Q: The target is bacterial large ribosomal subunit protein uL30: MWYLTDKKAKAMGKIRITQIRSQINRPKNQKLTLEALGLKKNQQSVEHEETPQIKGMVNKVKHLVKVENV

The starting antibody Fv, numbered sequentially along its heavy (HC) and light (LC) chains, is: VH: QVQLVQSGAEVKKPGASVKVSCKAFGYTFTNYFMHWVRQAPGQGLEWVGWIFPGTGATNYAQKFQGRVTMTRDTSISTAYMELSRLRSDDTAVYYCARPFGLIGGFGIWGQGTMVTVSS VL: DIQMTQSPSSVSASVGDRVTIACRASESDDATFNWYQQRPGKAPQLLIYATDNLQSGVPSRFSGSGSGTDFTLTINSLQPEDFATYYCQQLDITLSTFGGGTKLEIK

Predicted structure:
Amino acid sequence: MWYLTDKKAKAMGKIRITQIRSQINRPKNQKLTLEALGLKKNQQSVEHEETPQIKGMVNKVKHLVKVENV
Amino acid sequence: QVQLVQSGAEVKKPGASVKVSCKAFGYTFTNYFMHWVRQAPGQGLEWVGWIFPGTGATNYAQKFQGRVTMTRDTSISTAYMELSRLRSDDTAVYYCARPFGLIGGFGIWGQGTMVTVSS
Amino acid sequence: DIQMTQSPSSVSASVGDRVTIACRASESDDATFNWYQQRPGKAPQLLIYATDNLQSGVPSRFSGSGSGTDFTLTINSLQPEDFATYYCQQLDITLSTFGGGTKLEIK
């Protein structure tokens, strides 16, 4: 399981993150995570470098998004 | 080298606002959370909130909700914390700090900005 | 909100001693636990992250442990440069809370 306080970083690349499920009625930590990623609504996509912080955010909301390598 | 450099000390009167800056060097500013932490003289550390510079998203401690605004200017890799309606118990050193993971420890700290609120 | 109770508030010890500092969270959540050292007039420095991981450059005499709501920082064979105040931290995307601090004085 990917650890959010990442002890080791992997080589960085870009990923595309698409929100595939509504954030309505989700716990605050999941909503804040989607907001930090820049995702506000279903079918919206954002691109980020795959840093330890982005990986942590994706892992927190992995059931609400899909991730593609770019 | 990775480093955070903050603006200089400020002296303000009660009721005023202060805006502290934190310029990032040596890393991609938009990829990492920036936290703000303050410390009143002789007291402990108090978390103020965070901004994610890549999107501008923010989250504040309840104590500061309504009085603090965190912003950033990505063109100069600089984060800002503005605290309004200052009172004497806002006198503190204000630090910016960067975690290395989503909820990782704050490995990089600015040097601190002393804000003194006095009549 | 989560409360962090750190004890003791101060401790006086000799070089070579073993010192243990405790921190208790009011709730057990998905947050991580970190420890910081702050020397007089300086910004805090990360010592330990995620309970028991030493930050790069931190001497091995520092160690962390804990689970649930109870966490400890241990300094084995105290050195003169360890004179400082130590803070625990619970960190989550929704909230971060620091303990009240422990001032370590060298006899």
């Amino acid at each position: 399981m990917w650890y959010l306080t990442d002890k080791k970083a992997k080589a960085m690349g870009k990923i595309r993150i698409t929100q595939i499920r509504s954030q309505i009625n989700r716990p605050k930590n999941q909503k804040l995570t989607l907001e930090a990623l820049g995702l506000k609504k279903n079918q919206q996509s954002v691109e980020h470098e795959e840093t330890p912080q982005i990986k942590g955010m994706v892992n927190k909301v992995k059931h609400l998004v899909k991730v593609e390598n770019v | 080298q990775v480093q955070l450099v903050q603006s200089g000390a400020e002296v303000k009167k009660p009721g005023a606002s202060v805006k502290v800056s934190c310029k990032a060097f040596g890393y991609t500013f938009t990829n990492y959370f920036m936290h703000w932490v303050r410390q009143a003289p002789g007291q402990g550390l108090e978390w103020v909130g965070w901004i994610f510079p890549g999107t501008g998203a923010t989250n504040y401690a309840q104590k500061f909700q309504g009085r603090v605004t965190m912003t950033r200017d990505t063109s100069i890799s600089t984060a800002y914390m503005e605290l309004s309606r200052l009172r004497s118990d806002d006198t503190a050193v204000y630090y910016c700090a960067r975690p290395f993971g989503l909820i990782g420890g704050f490995g990089i700290w600015g040097q601190g900005t002393m804000v003194t609120v006095s009549s | 909100d989560i409360q962090m109770t750190q004890s003791p508030s101060s401790v006086s010890a000799s070089v070579g001693d073993r010192v243990t500092i405790a921190c208790r969270a009011s709730e057990s959540d998905d947050a991580t636990f970190n420890w910081y050292q702050q020397r007089p007039g300086k910004a805090p420095q990360l010592l330990i992250y995620a309970t028991d991981n030493l930050q790069s450059g931190v001497p091995s005499r520092f160690s962390g442990s804990g689970s649930g709501t109870d966490f400890t920082l241990t300094i084995n064979s105290l050195q003169p440069e360890d004179f400082a105040t130590y803070y625990c931290q619970q960190l989550d995307i929704t909230l971060s809370t620091f303990g009240g601090g422990t001032k370590l004085e060298i006899k």

A: Every structure and binding outcome here is a prediction from a modeled interface, not a measurement.

Q: HC L102, in CDR-H3, rests against target G56 and M57. Is HC L102F predicted to bind worse?

A: No, better, so it becomes the best design so far. The phenylalanine keeps both contacts, reaches target K60 and forms a backbone hydrogen bond with target Y3. New contacts also form with target D6, though two with target Q53 and I54 are lost. The ring probably covers this helix surface more fully than leucine.

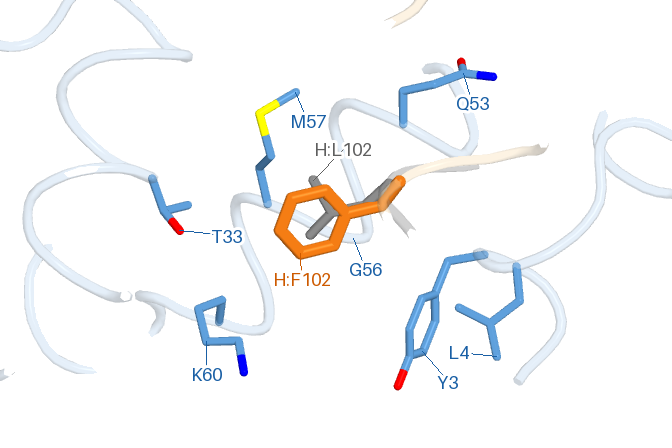
HC L102F, with the old side chain gray, the new one orange and target residues, including Y3, G56, M57 and K60, blue. Only one of the repeated predictions is pictured each time, with dashes for its possible hydrogen bonds; the discussion ignores those that don't recur across predictions.

Q: Next door, HC I103 only grazes target Y3 and L4. What would you expect HC I103V to do to binding, if anything?

A: Probably nothing, and isoleucine stays. Valine makes no lasting contact, and the loop loses contacts with target T5 and D6, which suggests that these contribute little.

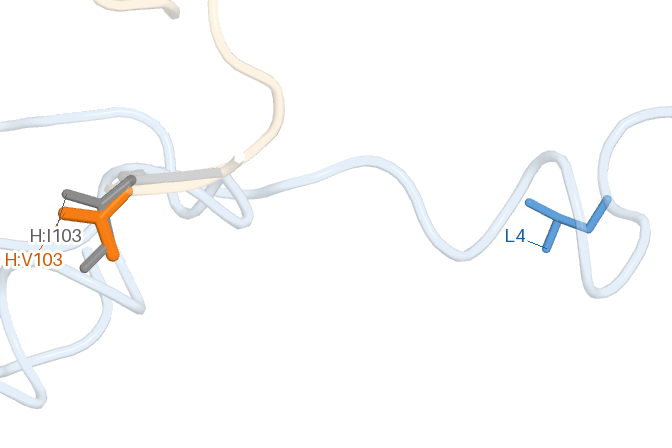
HC I103V beside target L4.

Q: HC F33, in CDR-H1, lies against target A36 and M57. Might HC F33W bind more poorly?

A: Yes, much poorer binding is expected. Tryptophan touches the same two residues, and the losses at target T5 and D6 match those tolerated with HC I103V. The contacts do not explain the drop, though the larger ring may fit awkwardly.

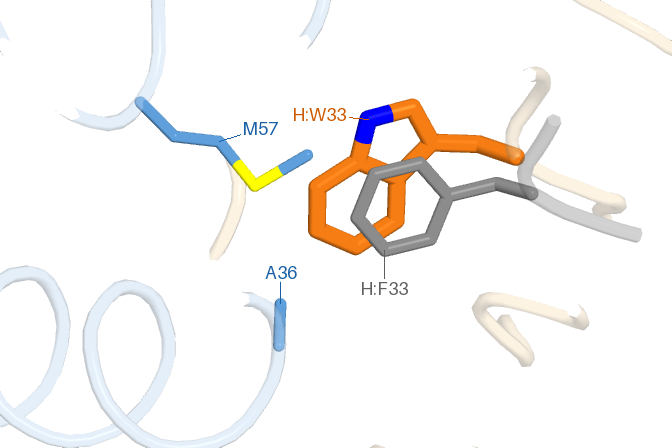
HC F33W with target A36 and M57.

Q: LC I93, in CDR-L3, sits against target N29, L32 and T33. Answer with up, down or flat: how does LC I93Y affect predicted binding?

A: Down, by a lot. This design cannot be placed reliably on the target, so its contacts are unknown. A long, rigid tyrosine may not fit where the compact isoleucine meets the helix.

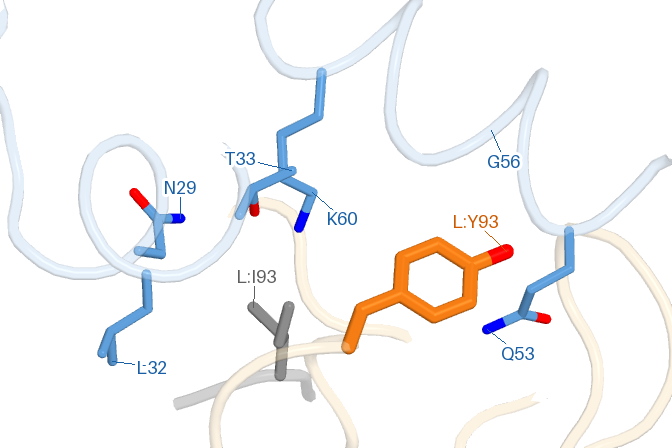
LC I93Y with target residues including N29, L32 and T33.

Q: HC F52, in CDR-H2, touches target A36 and M57, while HC F100, in CDR-H3, touches target T5 and D6. Up, down or flat: predicted binding after HC F52I/F100H?

A: Far down, with no dependable bound structure. Replacing both phenylalanines may remove useful nonpolar packing, but the blame cannot be assigned to either replacement.

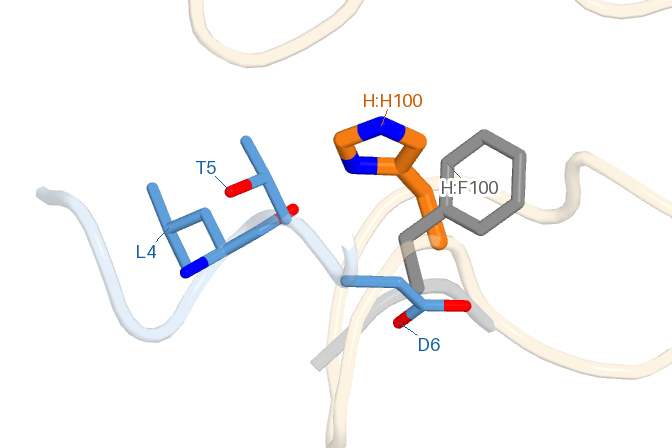
HC F100H laid onto the earlier design's pose, near target L4, T5 and D6.

Q: HC I103 has just its faint contact with target Y3 and L4. Is HC I103W predicted to bind worse?

A: No, about equally, and it is not kept. Tryptophan merely brushes target M57, while HC R98 loses its salt bridge to target D6 and HC F100 leaves target T5 and D6. The added bulk apparently finds no pocket to fill.

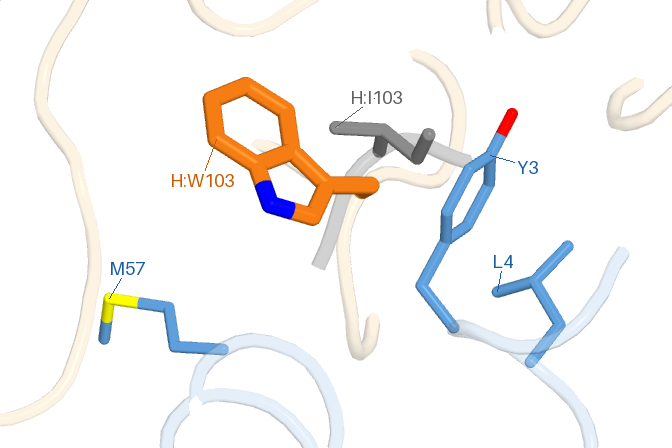
HC I103W with target Y3, L4 and M57.

Q: The backbone of HC G101, in CDR-H3, hydrogen-bonds to target D6. What would you expect HC G101N to do to binding?

A: Probably nothing, so glycine stays. Asparagine lightly touches target Q53, and the loop gives up contacts with target Y3, T5 and D6. Again, holding the target's N-terminal stretch seems dispensable.

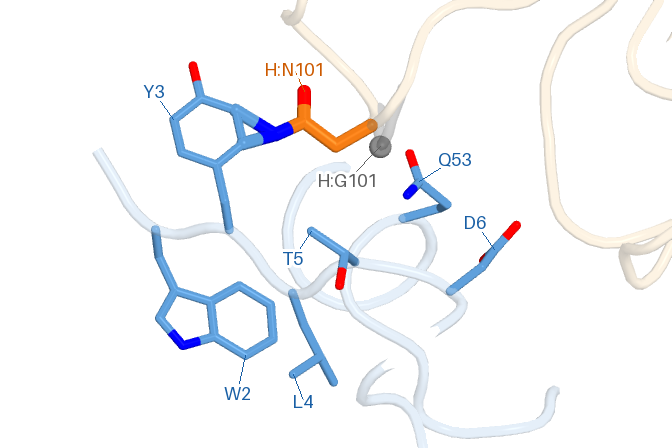
HC G101N with target W2 through D6 and Q53.

Q: HC F52 contacts target A36 and M57, and LC I93 contacts target N29, L32 and T33. Might HC F52W/LC I93W bind more poorly?

A: Yes, poorer binding is expected. HC W52 keeps its neighbors, adds target Q53 and hydrogen-bonds to the backbone of target A36. LC W93 trades target L32 for K60. Meanwhile, HC F33 loses target A36, and HC T55 loses target L37 and G38. The two large rings may disturb the surrounding packing, though their effects cannot be separated.

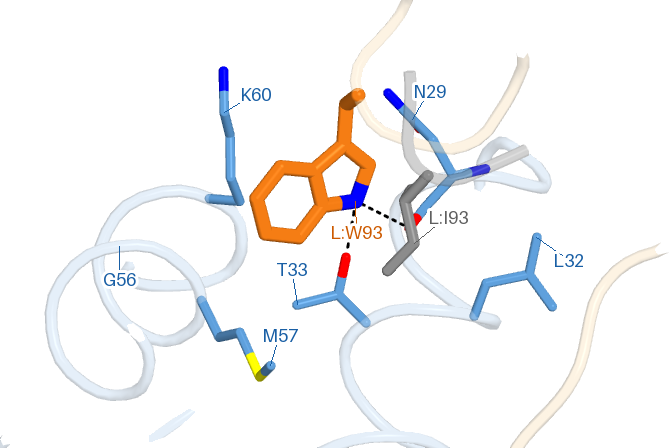
LC I93W with target residues including N29, L32, T33 and K60.

Q: LC D30, in CDR-L1, forms a salt bridge with target K60. Answer with up, down or flat: how does LC D30Y affect predicted binding?

A: Down. Tyrosine only skims target N29 and K60, and some HC contacts with target T5 and D6 disappear. The likely cost is the salt bridge, which a neutral ring cannot supply.

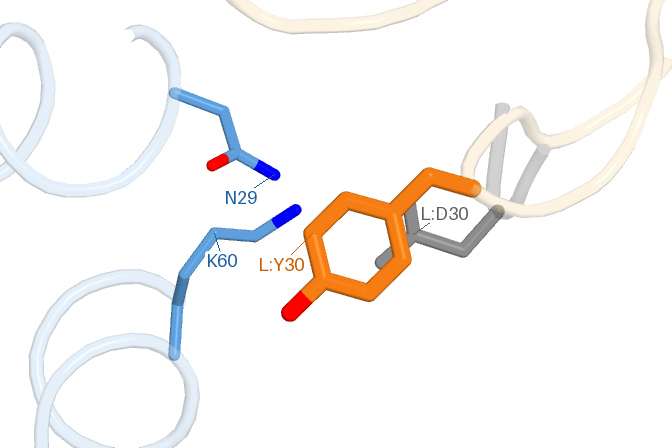
LC D30Y with target N29 and K60.

Q: HC F102 covers target G56, M57 and K60, with a backbone hydrogen bond to target Y3. Up, down or flat: predicted binding after HC F102Y?

A: Flat, and phenylalanine stays. Tyrosine covers the same three residues and hydrogen-bonds to target T33, while the bond to target Y3 is gone. The shared aromatic ring probably does most of the work.

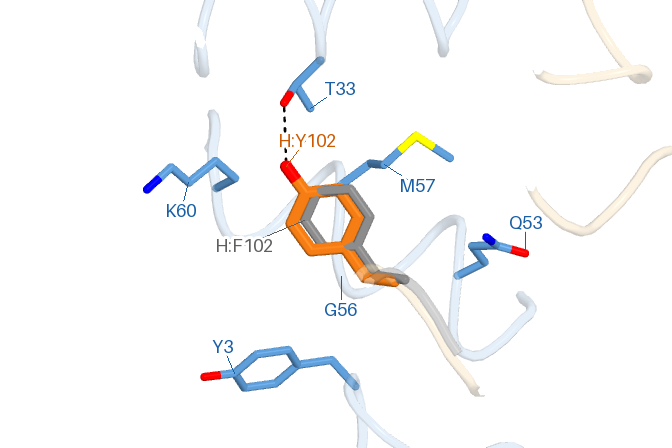
HC F102Y with target residues including T33, G56, M57 and K60.

Q: HC F102 has those same contacts, whereas LC S56, in CDR-L2, has no stable ones. Is HC F102Q/LC S56Q predicted to bind worse?

A: Yes, worse. HC Q102 retains only target G56, the antibody shifts on the target, and LC Q56 remains unengaged. Loss of the ring's packing against target M57 and K60 is a plausible cause, although this pair does not isolate it.

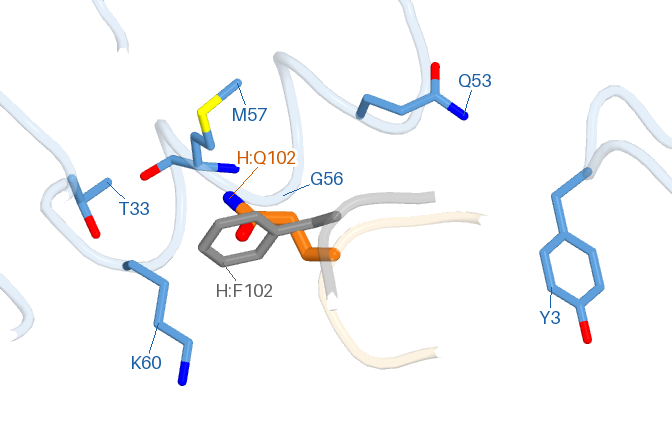
HC F102Q with target residues including G56, M57 and K60.

Q: HC N59, in CDR-H2, leans on target L32. What would you expect HC N59M to do to binding?

A: Probably weaken it. Methionine still touches target L32 and no other contact changes, so the reason is unclear. A hydrophobic neighbor does not guarantee that a more hydrophobic replacement helps.

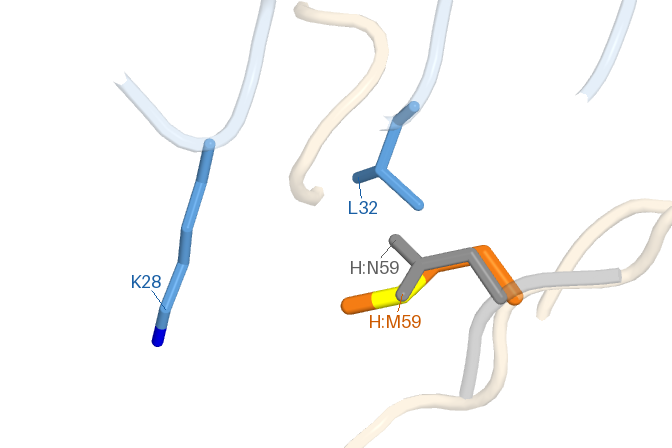
HC N59M with target K28 and L32.

Q: HC T55, also in CDR-H2, hydrogen-bonds to the backbone of target A36 and nestles against target A36, L37 and G38. Might HC T55L bind more poorly?

A: Yes, far poorer binding is expected. Leucine touches only target G38, and several contacts with the target's N-terminal stretch go too. Helix ends often expose backbone carbonyls, so a small side chain with a hydroxyl probably suits this spot. Leucine's side chain cannot make that hydrogen bond.

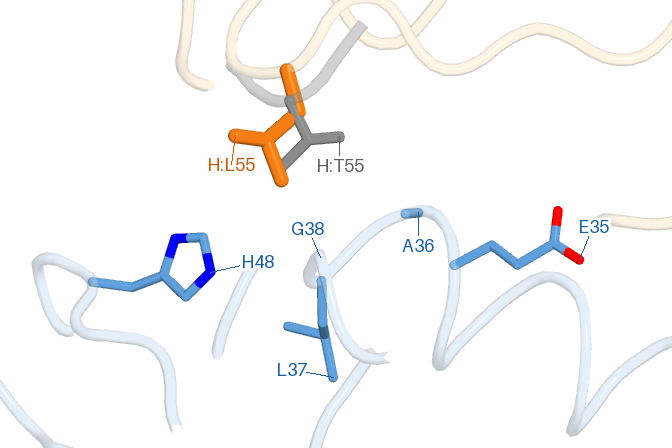
HC T55L with target E35, A36, L37, G38 and H48.

Q: HC A57, in CDR-H2, grazes target E35 and A36, as HC I103 does target Y3 and L4. Answer with up, down or flat: how does HC A57N/I103F affect predicted binding?

A: Down, sharply. HC N57 presses against target E35 and A36 and hydrogen-bonds to the former's backbone, while HC F103 holds no contact. The antibody shifts and loses contacts with target T5 and D6. The new bond may come at the expense of the overall fit, but either replacement could be responsible.

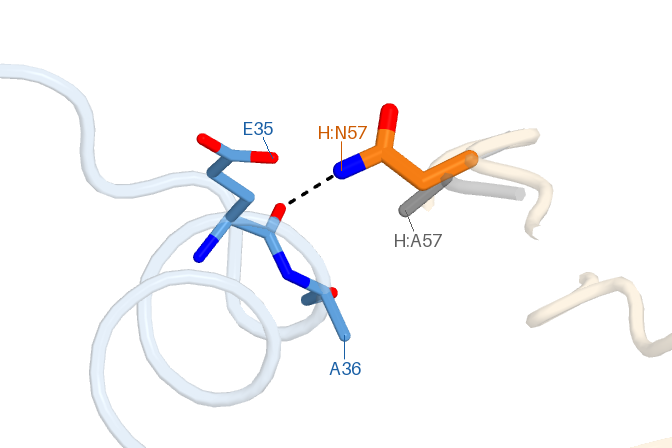
HC A57N with target E35 and A36.

Q: LC I93 meets target N29, L32 and T33. Up, down or flat: predicted binding after LC I93F?

A: Down. Phenylalanine keeps target N29 and T33 but loses L32. HC F102 also loses target K60, and LC T94 loses target N29. Every design with an aromatic ring here fares worse, which suggests that the site prefers a smaller aliphatic shape.

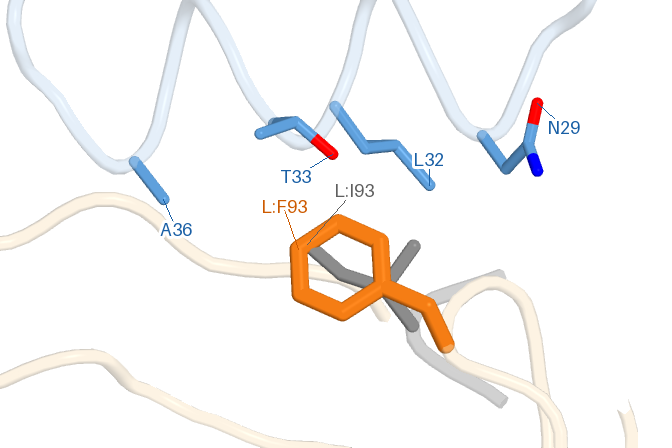
LC I93F with target N29, L32, T33 and A36.

Q: In CDR-H3, HC P99 has no persistent target contact, and HC F100 touches target T5 and D6. Is HC P99E/F100L predicted to bind worse?

A: Yes, much worse, and its placement is too uncertain to read contacts from. Proline may shape the loop, or the ring may support it. Both designs that replace HC F100 fare badly, but each carries a second replacement.

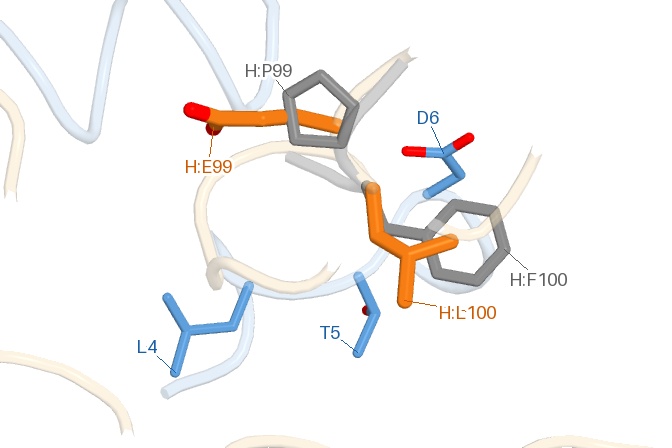
HC P99E/F100L laid onto the earlier design's pose, near target L4, T5 and D6.

Q: HC I103 sits just within reach of target Y3 and L4. What would you expect HC I103L to do to binding?

A: Probably strengthen it, so it joins HC L102F in the best design so far. Leucine itself only brushes target L4, but HC F102 gains a contact with target Q53. The benefit may be indirect, with leucine's particular shape helping to seat the neighboring ring.

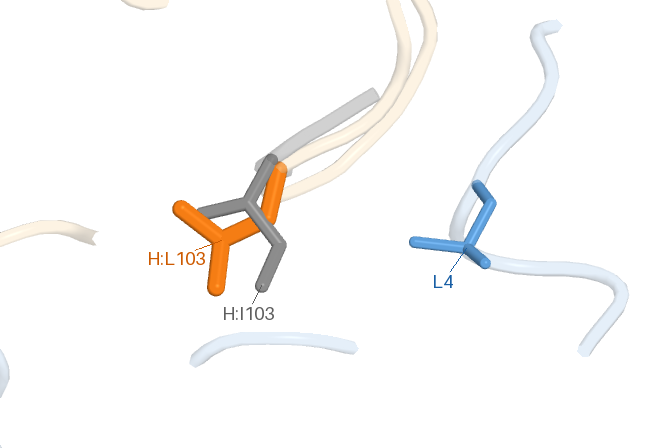
HC I103L beside target L4.

Q: HC G107, in CDR-H3, makes no regular target contact, while LC T94, in CDR-L3, touches target K28, N29 and L32. Might HC G107D/LC T94A bind more poorly?

A: No, it is predicted to bind better, and both replacements are kept. LC A94 retains target K28 and N29, and HC D107 stays unengaged. Elsewhere, contacts with target T5, D6 and A36 are lost. These changes do not explain the gain, and neither replacement can take sole credit.

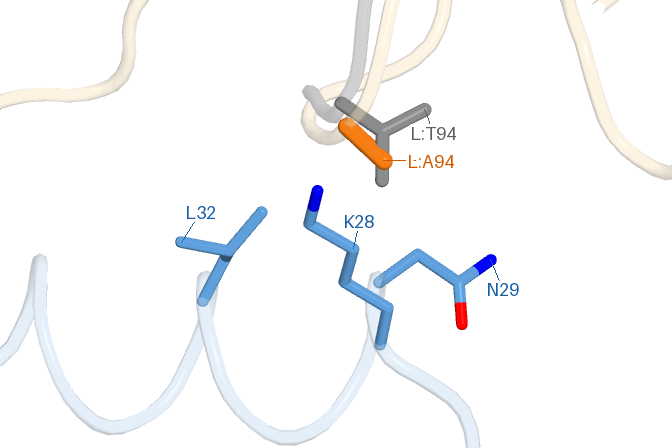
LC T94A with target K28, N29 and L32.

Q: Which design is best overall?

A: The one carrying HC L102F/I103L/G107D and LC T94A. It is predicted to bind far better than the start, with a confidently modeled interface. Its sequence is: VH: QVQLVQSGAEVKKPGASVKVSCKAFGYTFTNYFMHWVRQAPGQGLEWVGWIFPGTGATNYAQKFQGRVTMTRDTSISTAYMELSRLRSDDTAVYYCARPFGFLGGFDIWGQGTMVTVSS VL: DIQMTQSPSSVSASVGDRVTIACRASESDDATFNWYQQRPGKAPQLLIYATDNLQSGVPSRFSGSGSGTDFTLTINSLQPEDFATYYCQQLDIALSTFGGGTKLEIK

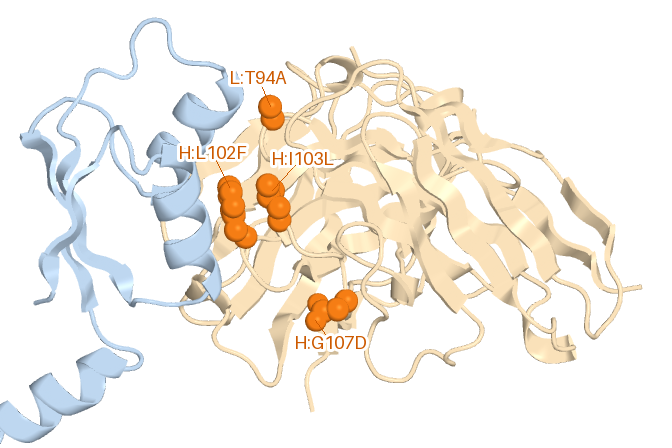
The whole final complex, with the target pale blue, the binder pale orange and side chains that differ from the start as orange spheres.

Q: What does this target want from a binder?

A: The predictions favor close, mostly nonpolar packing on two target helices, around L32 and A36 on one and G56, M57 and K60 on the other. That means phenylalanine or tyrosine at HC 102, phenylalanine at HC 33 and isoleucine at LC 93, with HC W50 and F52 completing the patch. They also favor two polar anchors: HC T55 on the backbone of target A36, and LC D30 opposite target K60. Leucine at HC 103 and the pair HC D107/LC A94 help for less evident reasons.

The predictions argue against aromatic rings at LC 93, tryptophan at HC 33, methionine at HC 59 and the loss of either polar anchor. They also disfavor the pairs HC F52I/F100H, HC P99E/F100L, HC A57N/I103F and HC F102Q/LC S56Q. Contacts with the target's N-terminal stretch appear to matter much less than the fit against the two helices.